# An antibody against the flagellar protein FlgN

How do you bind a surface that is greasy in one place, positively charged in another and acidic just next door? That was the problem posed by this site on FlgN, a flagellar protein from Phyllobacteriaceae, where a pair of helices flanks an aspartate-rich loop.

Here is the target: MSSLDTDDRVLKVLNRLDAVLDFENTALGTDPDFDVEASNVLKSRCLYELSTLTEAVQPEQMSGRHGEMLVAIRGKLERNTAKVKAHLDAVRKVTDLLRDAAQEAEADGTYTADQFYMREVI

And here is the starting antibody Fv: VH: EVQLVQSGAEVKKPGESLRISCKGSGYTKSGYSISWVRQMPGKGLEWMGRIYPKASKTNYSPSFQGHVTLSADKSISTAYLQWSSLKASDTAIYYCARFTLPSPSENNSWGQGTLVTVSS VL: DIQMTQSPSSLSASVGDRVTITCRASQSYKILLNWYQQKPGKAPKLLIYANDFLASGVPSRFSGRLSGTDFTLTISSLQPEDFATYYCQQITPRGFTFGQGTKVEIK

The two are predicted to dock like this:
Amino acid sequence: MSSLDTDDRVLKVLNRLDAVLDFENTALGTDPDFDVEASNVLKSRCLYELSTLTEAVQPEQMSGRHGEMLVAIRGKLERNTAKVKAHLDAVRKVTDLLRDAAQEAEADGTYTADQFYMREVI
Amino acid sequence: EVQLVQSGAEVKKPGESLRISCKGSGYTKSGYSISWVRQMPGKGLEWMGRIYPKASKTNYSPSFQGHVTLSADKSISTAYLQWSSLKASDTAIYYCARFTLPSPSENNSWGQGTLVTVSS
Amino acid sequence: DIQMTQSPSSLSASVGDRVTITCRASQSYKILLNWYQQKPGKAPKLLIYANDFLASGVPSRFSGRLSGTDFTLTISSLQPEDFATYYCQQITPRGFTFGQGTKVEIK
């Protein structure tokens, strides 16, 4: 495999990962259609592909442009990790509340429209 | 697998109202929007807007704001596209689609399209 | 609104040719872009998502690339079944925008 082919493949993966991270960092918590689990799968596949390509490449074969992109992507990953954790914590808190309310209602033998309505909204 | 089935073709006159439907099946627990896409004869695809049935919220393309109404009945998993007064320029195929973000894989489905013909 | 300018509007090529279609954004934005193929009388079919990720079941002769504001779809060796119209689709948190389309005709 020529260094030009490898360089092009690395750039392709870096461009994809960069765009995915930028989109997630703007859409997480603001767009109900955003699927954080699907985004994590996509990010993981990009990182795996990049890891495989960089194992096959000597450091001096990577252009300075790739280095700048890697630094920028690392910064985006750090910000993204913080946002993803906060989002997952919020989802877990809401899920736990609904589970507790449902269990409490079943123990009392009581159901209210508000409890049922809340489950449907979420 | 998500499937979207649209109502049948319509032939209408200018000034008439119309509501077409998009019934979904195979949805996961996660709520997603239903988008509508217009394709005029011989022309490209135009995103018209989307509706989030669970949140009862809509998001219109600026070009279609005020010209159509999106609605949904979540009890029967159906989204609607409605005109109060059709124009000849509304003649087109209308697709409903489910676009998931950021990955369109299992949840990026298109309906079969509904041909709407508006002529005198 | 982000404008997507797709070019060319049409092209004719022979089986085996390398074909490139470009979709240019009006500004340098953080863009997540899909490519679709549409055959007459059918709903569009996804080819490329997340700028250059190949959709499941799509032949490897299709590829996507982003450079600056230029998104390209390449068919490395055109096949008879590739006669279709191709669209880019920009995805943003506020909505979606399609390119104008490129009709690919087989000579």

I number each chain sequentially and label every antibody residue heavy or light; the rest belong to the target. All structures and changes in binding were computed, and none was checked by measurement. Each mutant was built on the best design so far and compared with it.

## Heavy CDR3 and the light-chain face

We began with P to G at heavy position 102, where the proline grazed L42. What followed for predicted binding was essentially no net effect. The glycine brushed A38 and the pose shifted, with heavy K29 pairing with E37 and heavy A55 settling against P32. Those gains may have offset the loss of proline's rigidity. We kept the starting design.

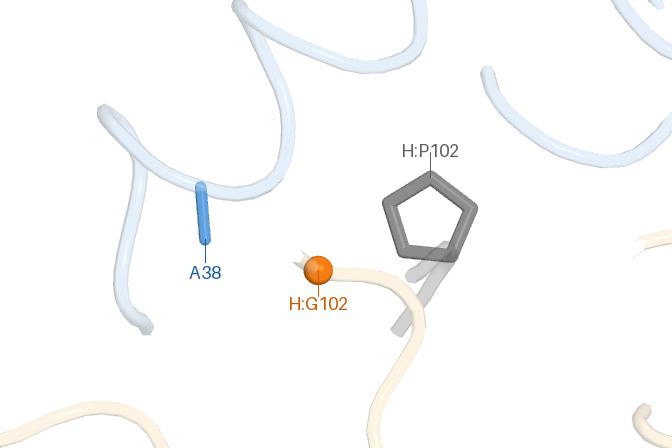
Heavy P to G at position 102 near A38, with the old binder overlaid on the new pose, the old side chain gray, the new one orange and the target blue. Only one of the repeated predictions is pictured each time, with dashes for its possible hydrogen bonds; the text follows the consensus of the predictions, so the two can differ.

Next came F to Y at heavy position 99 with L to R at light position 32. The phenylalanine had no steady contact, while the leucine lay against A19 and V20. The verdict was a weaker predicted binder, which could not be placed reliably on the target. A charge probably suited that nonpolar patch poorly, although either mutation could have been responsible.

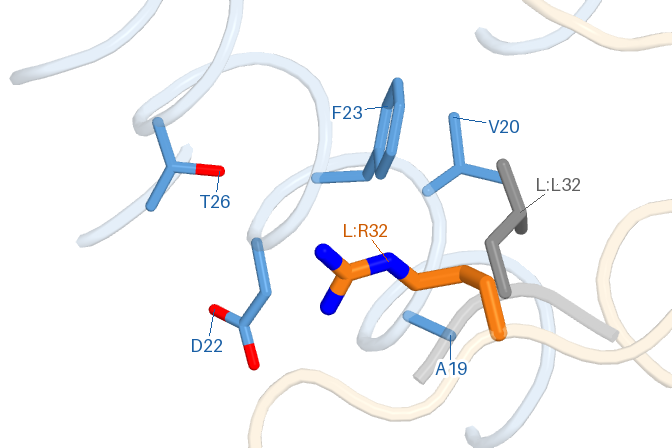
Light L to R at position 32, overlaid on the earlier pose beside A19, V20 and F23.

Another mutant combined A to E at light position 50 with I to L at light position 91. The alanine skimmed R16 and L42, and the isoleucine rested on F23. Predicted affinity went down, and the pose was uncertain. Glutamate beside an arginine sounds attractive, but it may have lacked room, or leucine's different branching may have fitted F23 less well.

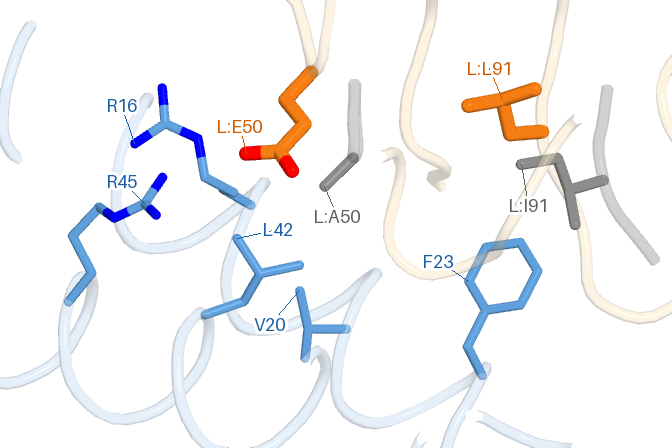
Light A to E at position 50 and I to L at position 91, with R16, F23 and L42.

Then we had L to T at light position 32 and D to K at light position 52. The leucine covered A19 and V20; the aspartate lay against K12 and formed a salt bridge with R16. The modelled result was impaired binding, with no dependable pose. Plausibly, threonine offered too little nonpolar surface, lysine was repelled by its basic neighbors, or both.

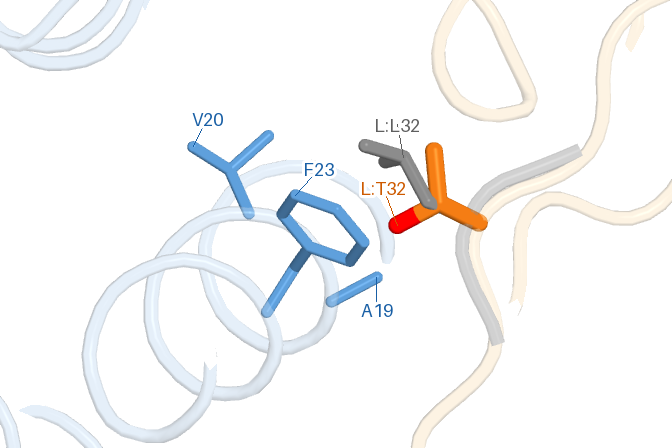
Light L to T at position 32, overlaid on the earlier pose near A19, V20 and F23.

## The rim of the interface

In heavy CDR1, Y to D at position 32 came with S to Y at position 33. The tyrosine only brushed D33, and the serine made no lasting contact. This one was judged a poorer binder in the prediction, and its placement was unresolved. I suspect the added negative charge near an acidic loop, though the new ring could also have crowded things.

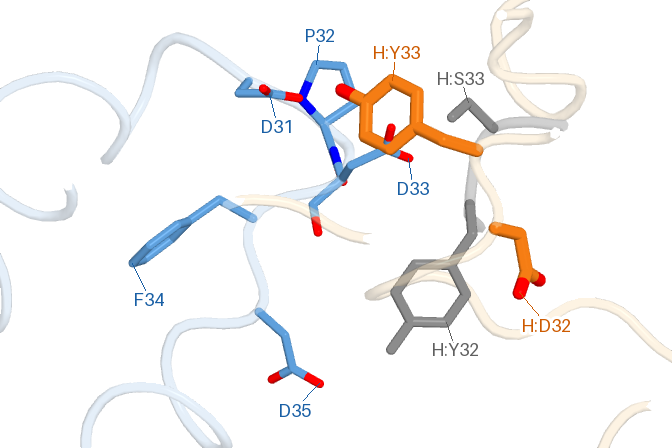
Heavy Y to D at position 32 and S to Y at position 33, overlaid on the earlier pose by the loop from D31 to D35.

On the light chain, K to E at position 30 was paired with Y to A at position 49. The lysine had glancing contact with D22, and the tyrosine with L42 and R45. Predicted affinity fell, and no trustworthy pose emerged. Putting an acid near D22 or removing a large framework ring could each have been costly.

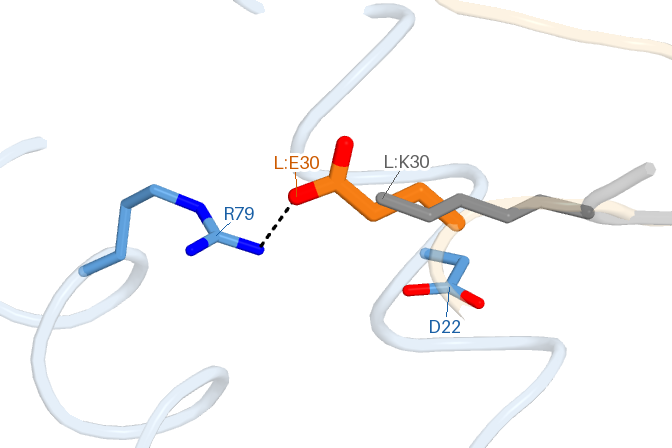
Light K to E at position 30, with D22 and R79.

The next mutant carried F to E at heavy position 99 and K to G at light position 30. The phenylalanine made no regular contact, and the lysine just reached D22. The consequence for computed binding was a loss, again without a clear pose. Perhaps the phenylalanine supported the antibody's own structure, or the lysine's charge helped. None of these double mutants was kept.

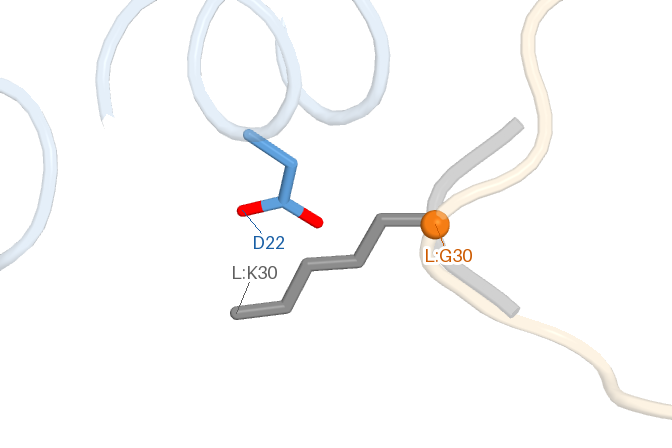
Light K to G at position 30, overlaid on the earlier pose near D22.

## The CDR2 loops and heavy CDR3

Now consider A to S at heavy position 55 with F to Y at light position 53. The alanine had no stable contact, while the phenylalanine sat against R16, L42 and R45. The verdict was an improved predicted binder, and it became the best design so far.

The tyrosine kept that packing, extended it to E49, and hydrogen-bonded to R16 and E49. Light R65 also gained a salt bridge with D8, while heavy L101 lost F34. A ring tipped with a hydroxyl seemed well suited to this partly greasy, partly charged spot. The serine still made no steady contact, but I cannot exclude a contribution from it.

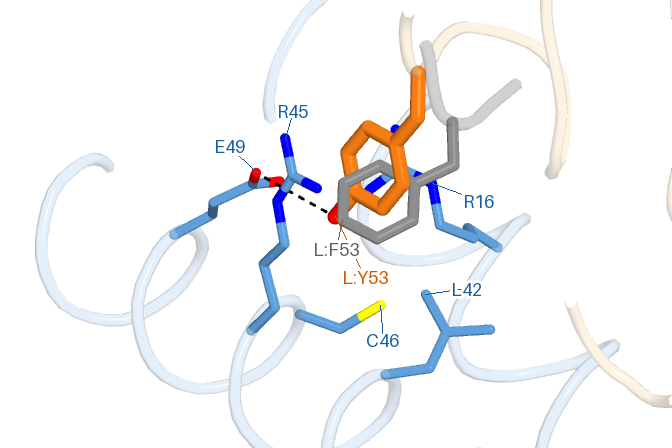
Light F to Y at position 53, among R16, L42, R45 and E49.

With both mutations in place, we tried S to N at heavy position 103, where the serine skimmed L42. Predicted affinity stayed about the same. The asparagine merely brushed A38, and heavy P102 came to rest on L42. One small polar residue apparently served as well as another, so serine stayed.

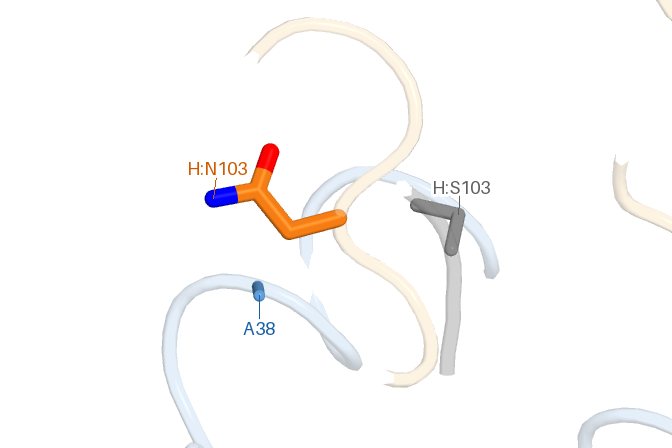
Heavy S to N at position 103 near A38, with the old binder overlaid on the new pose.

Then came Y to W at heavy position 52 and D to Y at light position 52. The heavy tyrosine hydrogen-bonded to D31 and lay against D33; the light aspartate formed salt bridges with K12 and R16. What followed was a large drop in predicted binding, with no credible pose. Removing both the hydroxyl and the carboxylate may have cost polar anchors on opposite sides of the site. The pair was dropped.

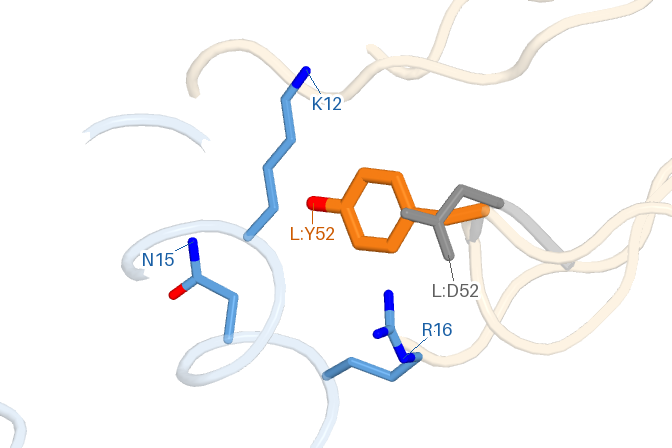
Light D to Y at position 52, with K12, N15 and R16.

Next was L to N at heavy position 101, where the leucine leaned on F23. The prediction called this a stronger binder, and we carried it forward.

The asparagine hydrogen-bonded to D31 and the backbone of D33, and packed against D33 and F34. Its own backbone bonded to that of D35, and heavy K57 gained a salt bridge with D33. Why give up a hydrophobic contact? An amide can both donate and accept hydrogen bonds, which likely let it engage the loop as leucine could not.

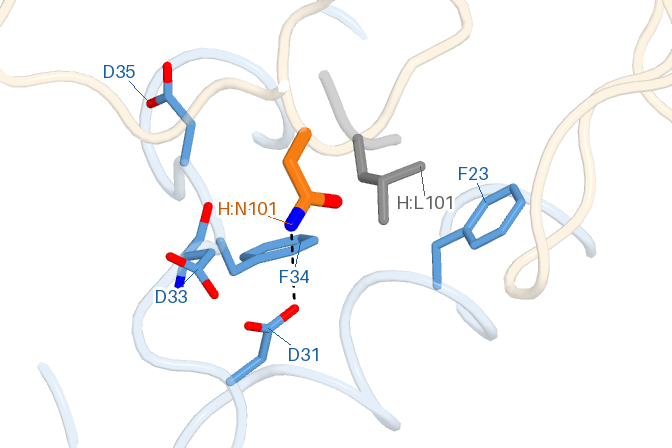
Heavy L to N at position 101, with F23, D31, D33, F34 and D35.

We returned to heavy position 103 with S to P; the serine by then had no steady contact. Predicted affinity went up, giving a new best design so far. The proline packed on F23, which heavy position 101 had left. Heavy Y32 and heavy K54 gained backbone hydrogen bonds with D33, although heavy K57 lost its salt bridges to D31 and D33. Proline probably supplied nonpolar surface and stiffness that serine and asparagine lacked.

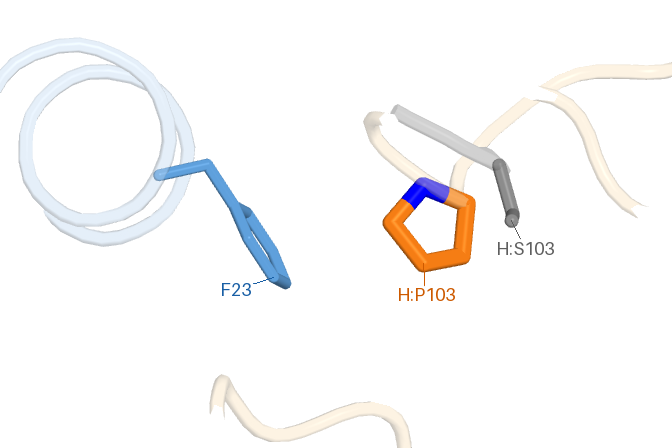
Heavy S to P at position 103, beside F23.

## Light CDR2 and the CDR1 and CDR2 edges

Take Y to S at light position 53. The tyrosine spanned R16, L42, R45 and E49, hydrogen-bonding to R16 and E49. The effect on modelled binding was a severe impairment. Serine managed a hydrogen bond to R45, but the packing vanished, as did backbone bonds from light I31 to N15 and light A50 to R16. A hydroxyl without the ring was apparently not enough.

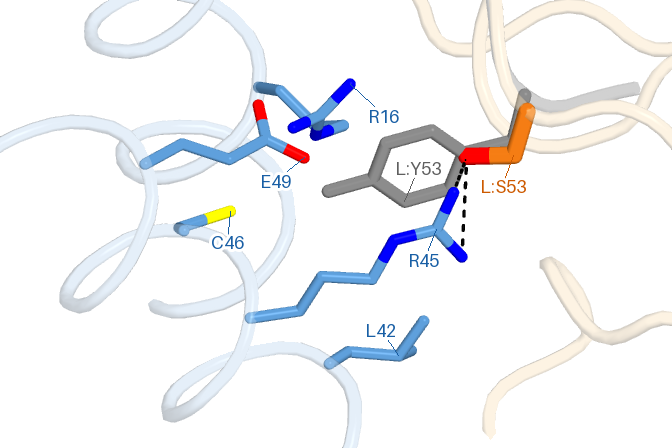
Light Y to S at position 53, with R16, L42, R45 and E49.

What about Y to R at light position 53, replacing that same network? The verdict was a weaker predicted binder. Arginine packed on R16 and formed a salt bridge with E49, but sat close to the positive charges of R16 and R45. Light Y49 also lost its hydrogen bond to R45. Repulsion and lost packing probably outweighed the new bridge, and tyrosine stayed.

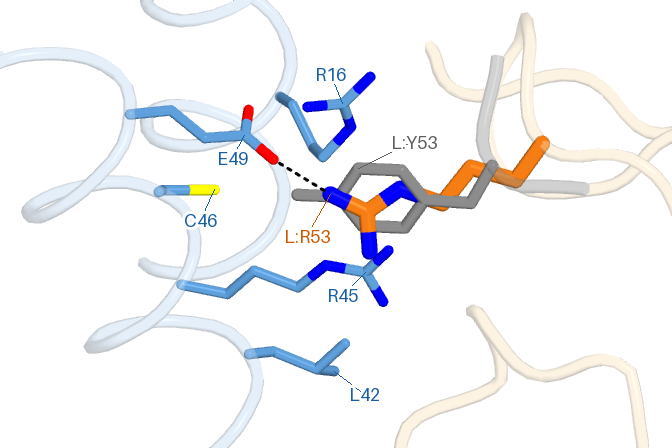
Light Y to R at position 53, with R16, R45 and E49.

On the heavy chain, Y to H at position 32 came with S to Y at position 55. Both old residues were by then hydrogen-bonded to D33, the tyrosine through its backbone. Predicted affinity declined. The pose shifted, leaving the histidine grazing D33 and the new tyrosine grazing P32, and heavy K54 lost its hold on D33. The bulkier residue at heavy 55 may have displaced the loop, though neither mutation was tested alone. We kept neither.

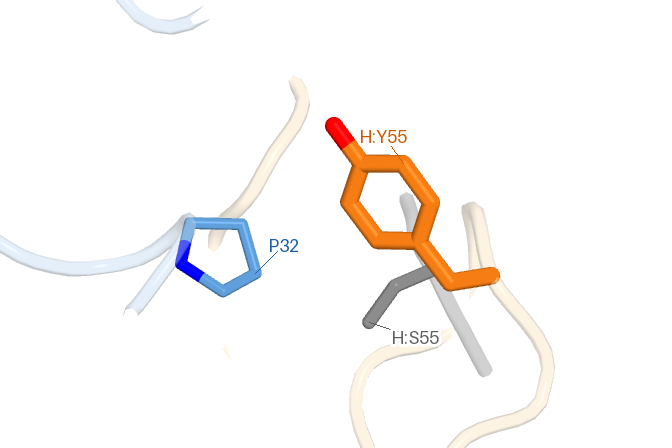
Heavy S to Y at position 55 near P32, with the old binder overlaid on the new pose.

On the light chain, Y to S at position 29 came with N to I at position 51. The tyrosine had no consistent contact, and the asparagine brushed N15. What followed for predicted binding was enhancement, and both mutations were kept.

The serine made no steady contact either, and the isoleucine only skimmed N15, R16 and A19. Light K30 settled on A19 and heavy K57 regained its salt bridges, while heavy Y32 and heavy K54 lost their backbone bonds to D33. These contacts did not clearly explain the gain.

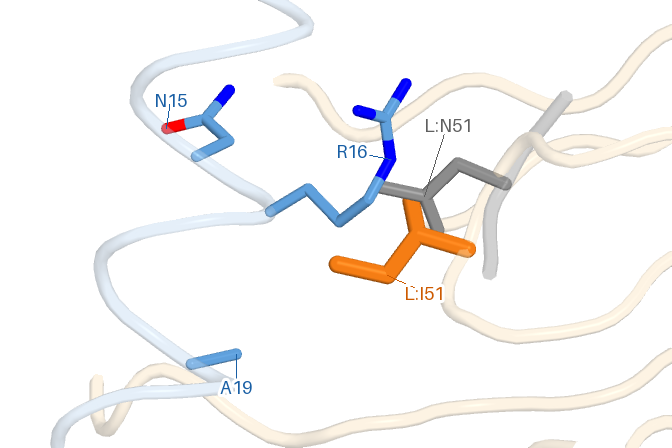
Light N to I at position 51, with N15, R16 and A19.

Then there was D to W at light position 52, where the aspartate lay against K12 and paired with R16. The prediction marked this as a far poorer binder. Tryptophan packed on K12, V13, R16 and E49 and hydrogen-bonded to E49. Yet the R16 salt bridge was gone, along with that between light R65 and D8. Charge pairing seemed to matter more than contact area, consistent with the earlier lysine and tyrosine mutants here. Aspartate stayed.

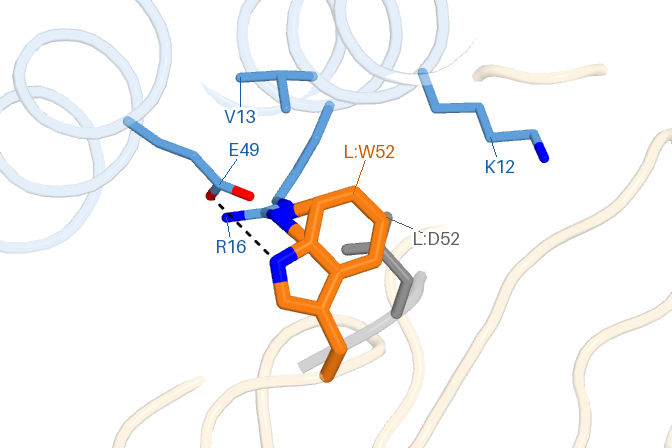
Light D to W at position 52, with K12, V13, R16 and E49.

## What this surface asks for

The best design overall carried heavy S55, N101 and P103 and light S29, I51 and Y53. It was predicted to bind far better than the start, with moderate confidence in the modelled interface.

Here is its sequence: VH: EVQLVQSGAEVKKPGESLRISCKGSGYTKSGYSISWVRQMPGKGLEWMGRIYPKSSKTNYSPSFQGHVTLSADKSISTAYLQWSSLKASDTAIYYCARFTNPPPSENNSWGQGTLVTVSS VL: DIQMTQSPSSLSASVGDRVTITCRASQSSKILLNWYQQKPGKAPKLLIYAIDYLASGVPSRFSGRLSGTDFTLTISSLQPEDFATYYCQQITPRGFTFGQGTKVEIK

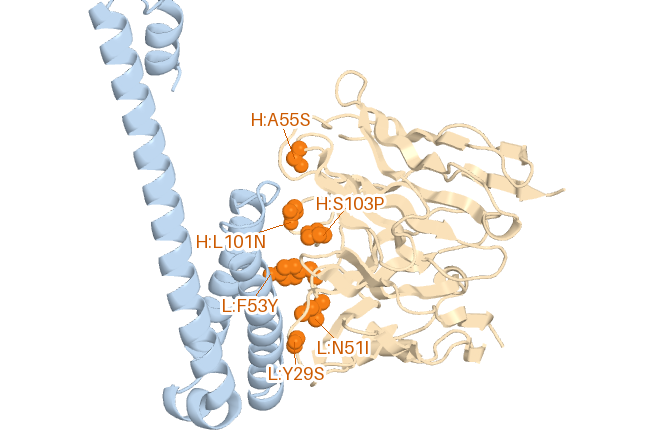
The final complex, with the target pale blue, the binder pale orange and side chains that differ from the start as orange spheres.

On the charged helical face, the predictions favored an acid at light 52 to pair with R16, and a tyrosine at light 53 to pack across R16, L42 and R45 while reaching E49. Light Y49 and light R65 added polar contacts with R45 and D8.

Around F23, they favored compact nonpolar side chains: proline at heavy 103, alongside heavy P102, light P93 and light L32, which also covered A19 and V20. At the acidic loop, they favored asparagine at heavy 101, with heavy Y52, S55 and K57 supplying packing, a hydroxyl and a positive charge.

The clearest things to avoid were a bulky aromatic in place of light D52, and a small or positive residue at light 53. More tentatively, since the evidence came from double mutants, the predictions argued against polar residues at light 32, bulk at heavy 55, and new acids facing D22 or the acidic loop.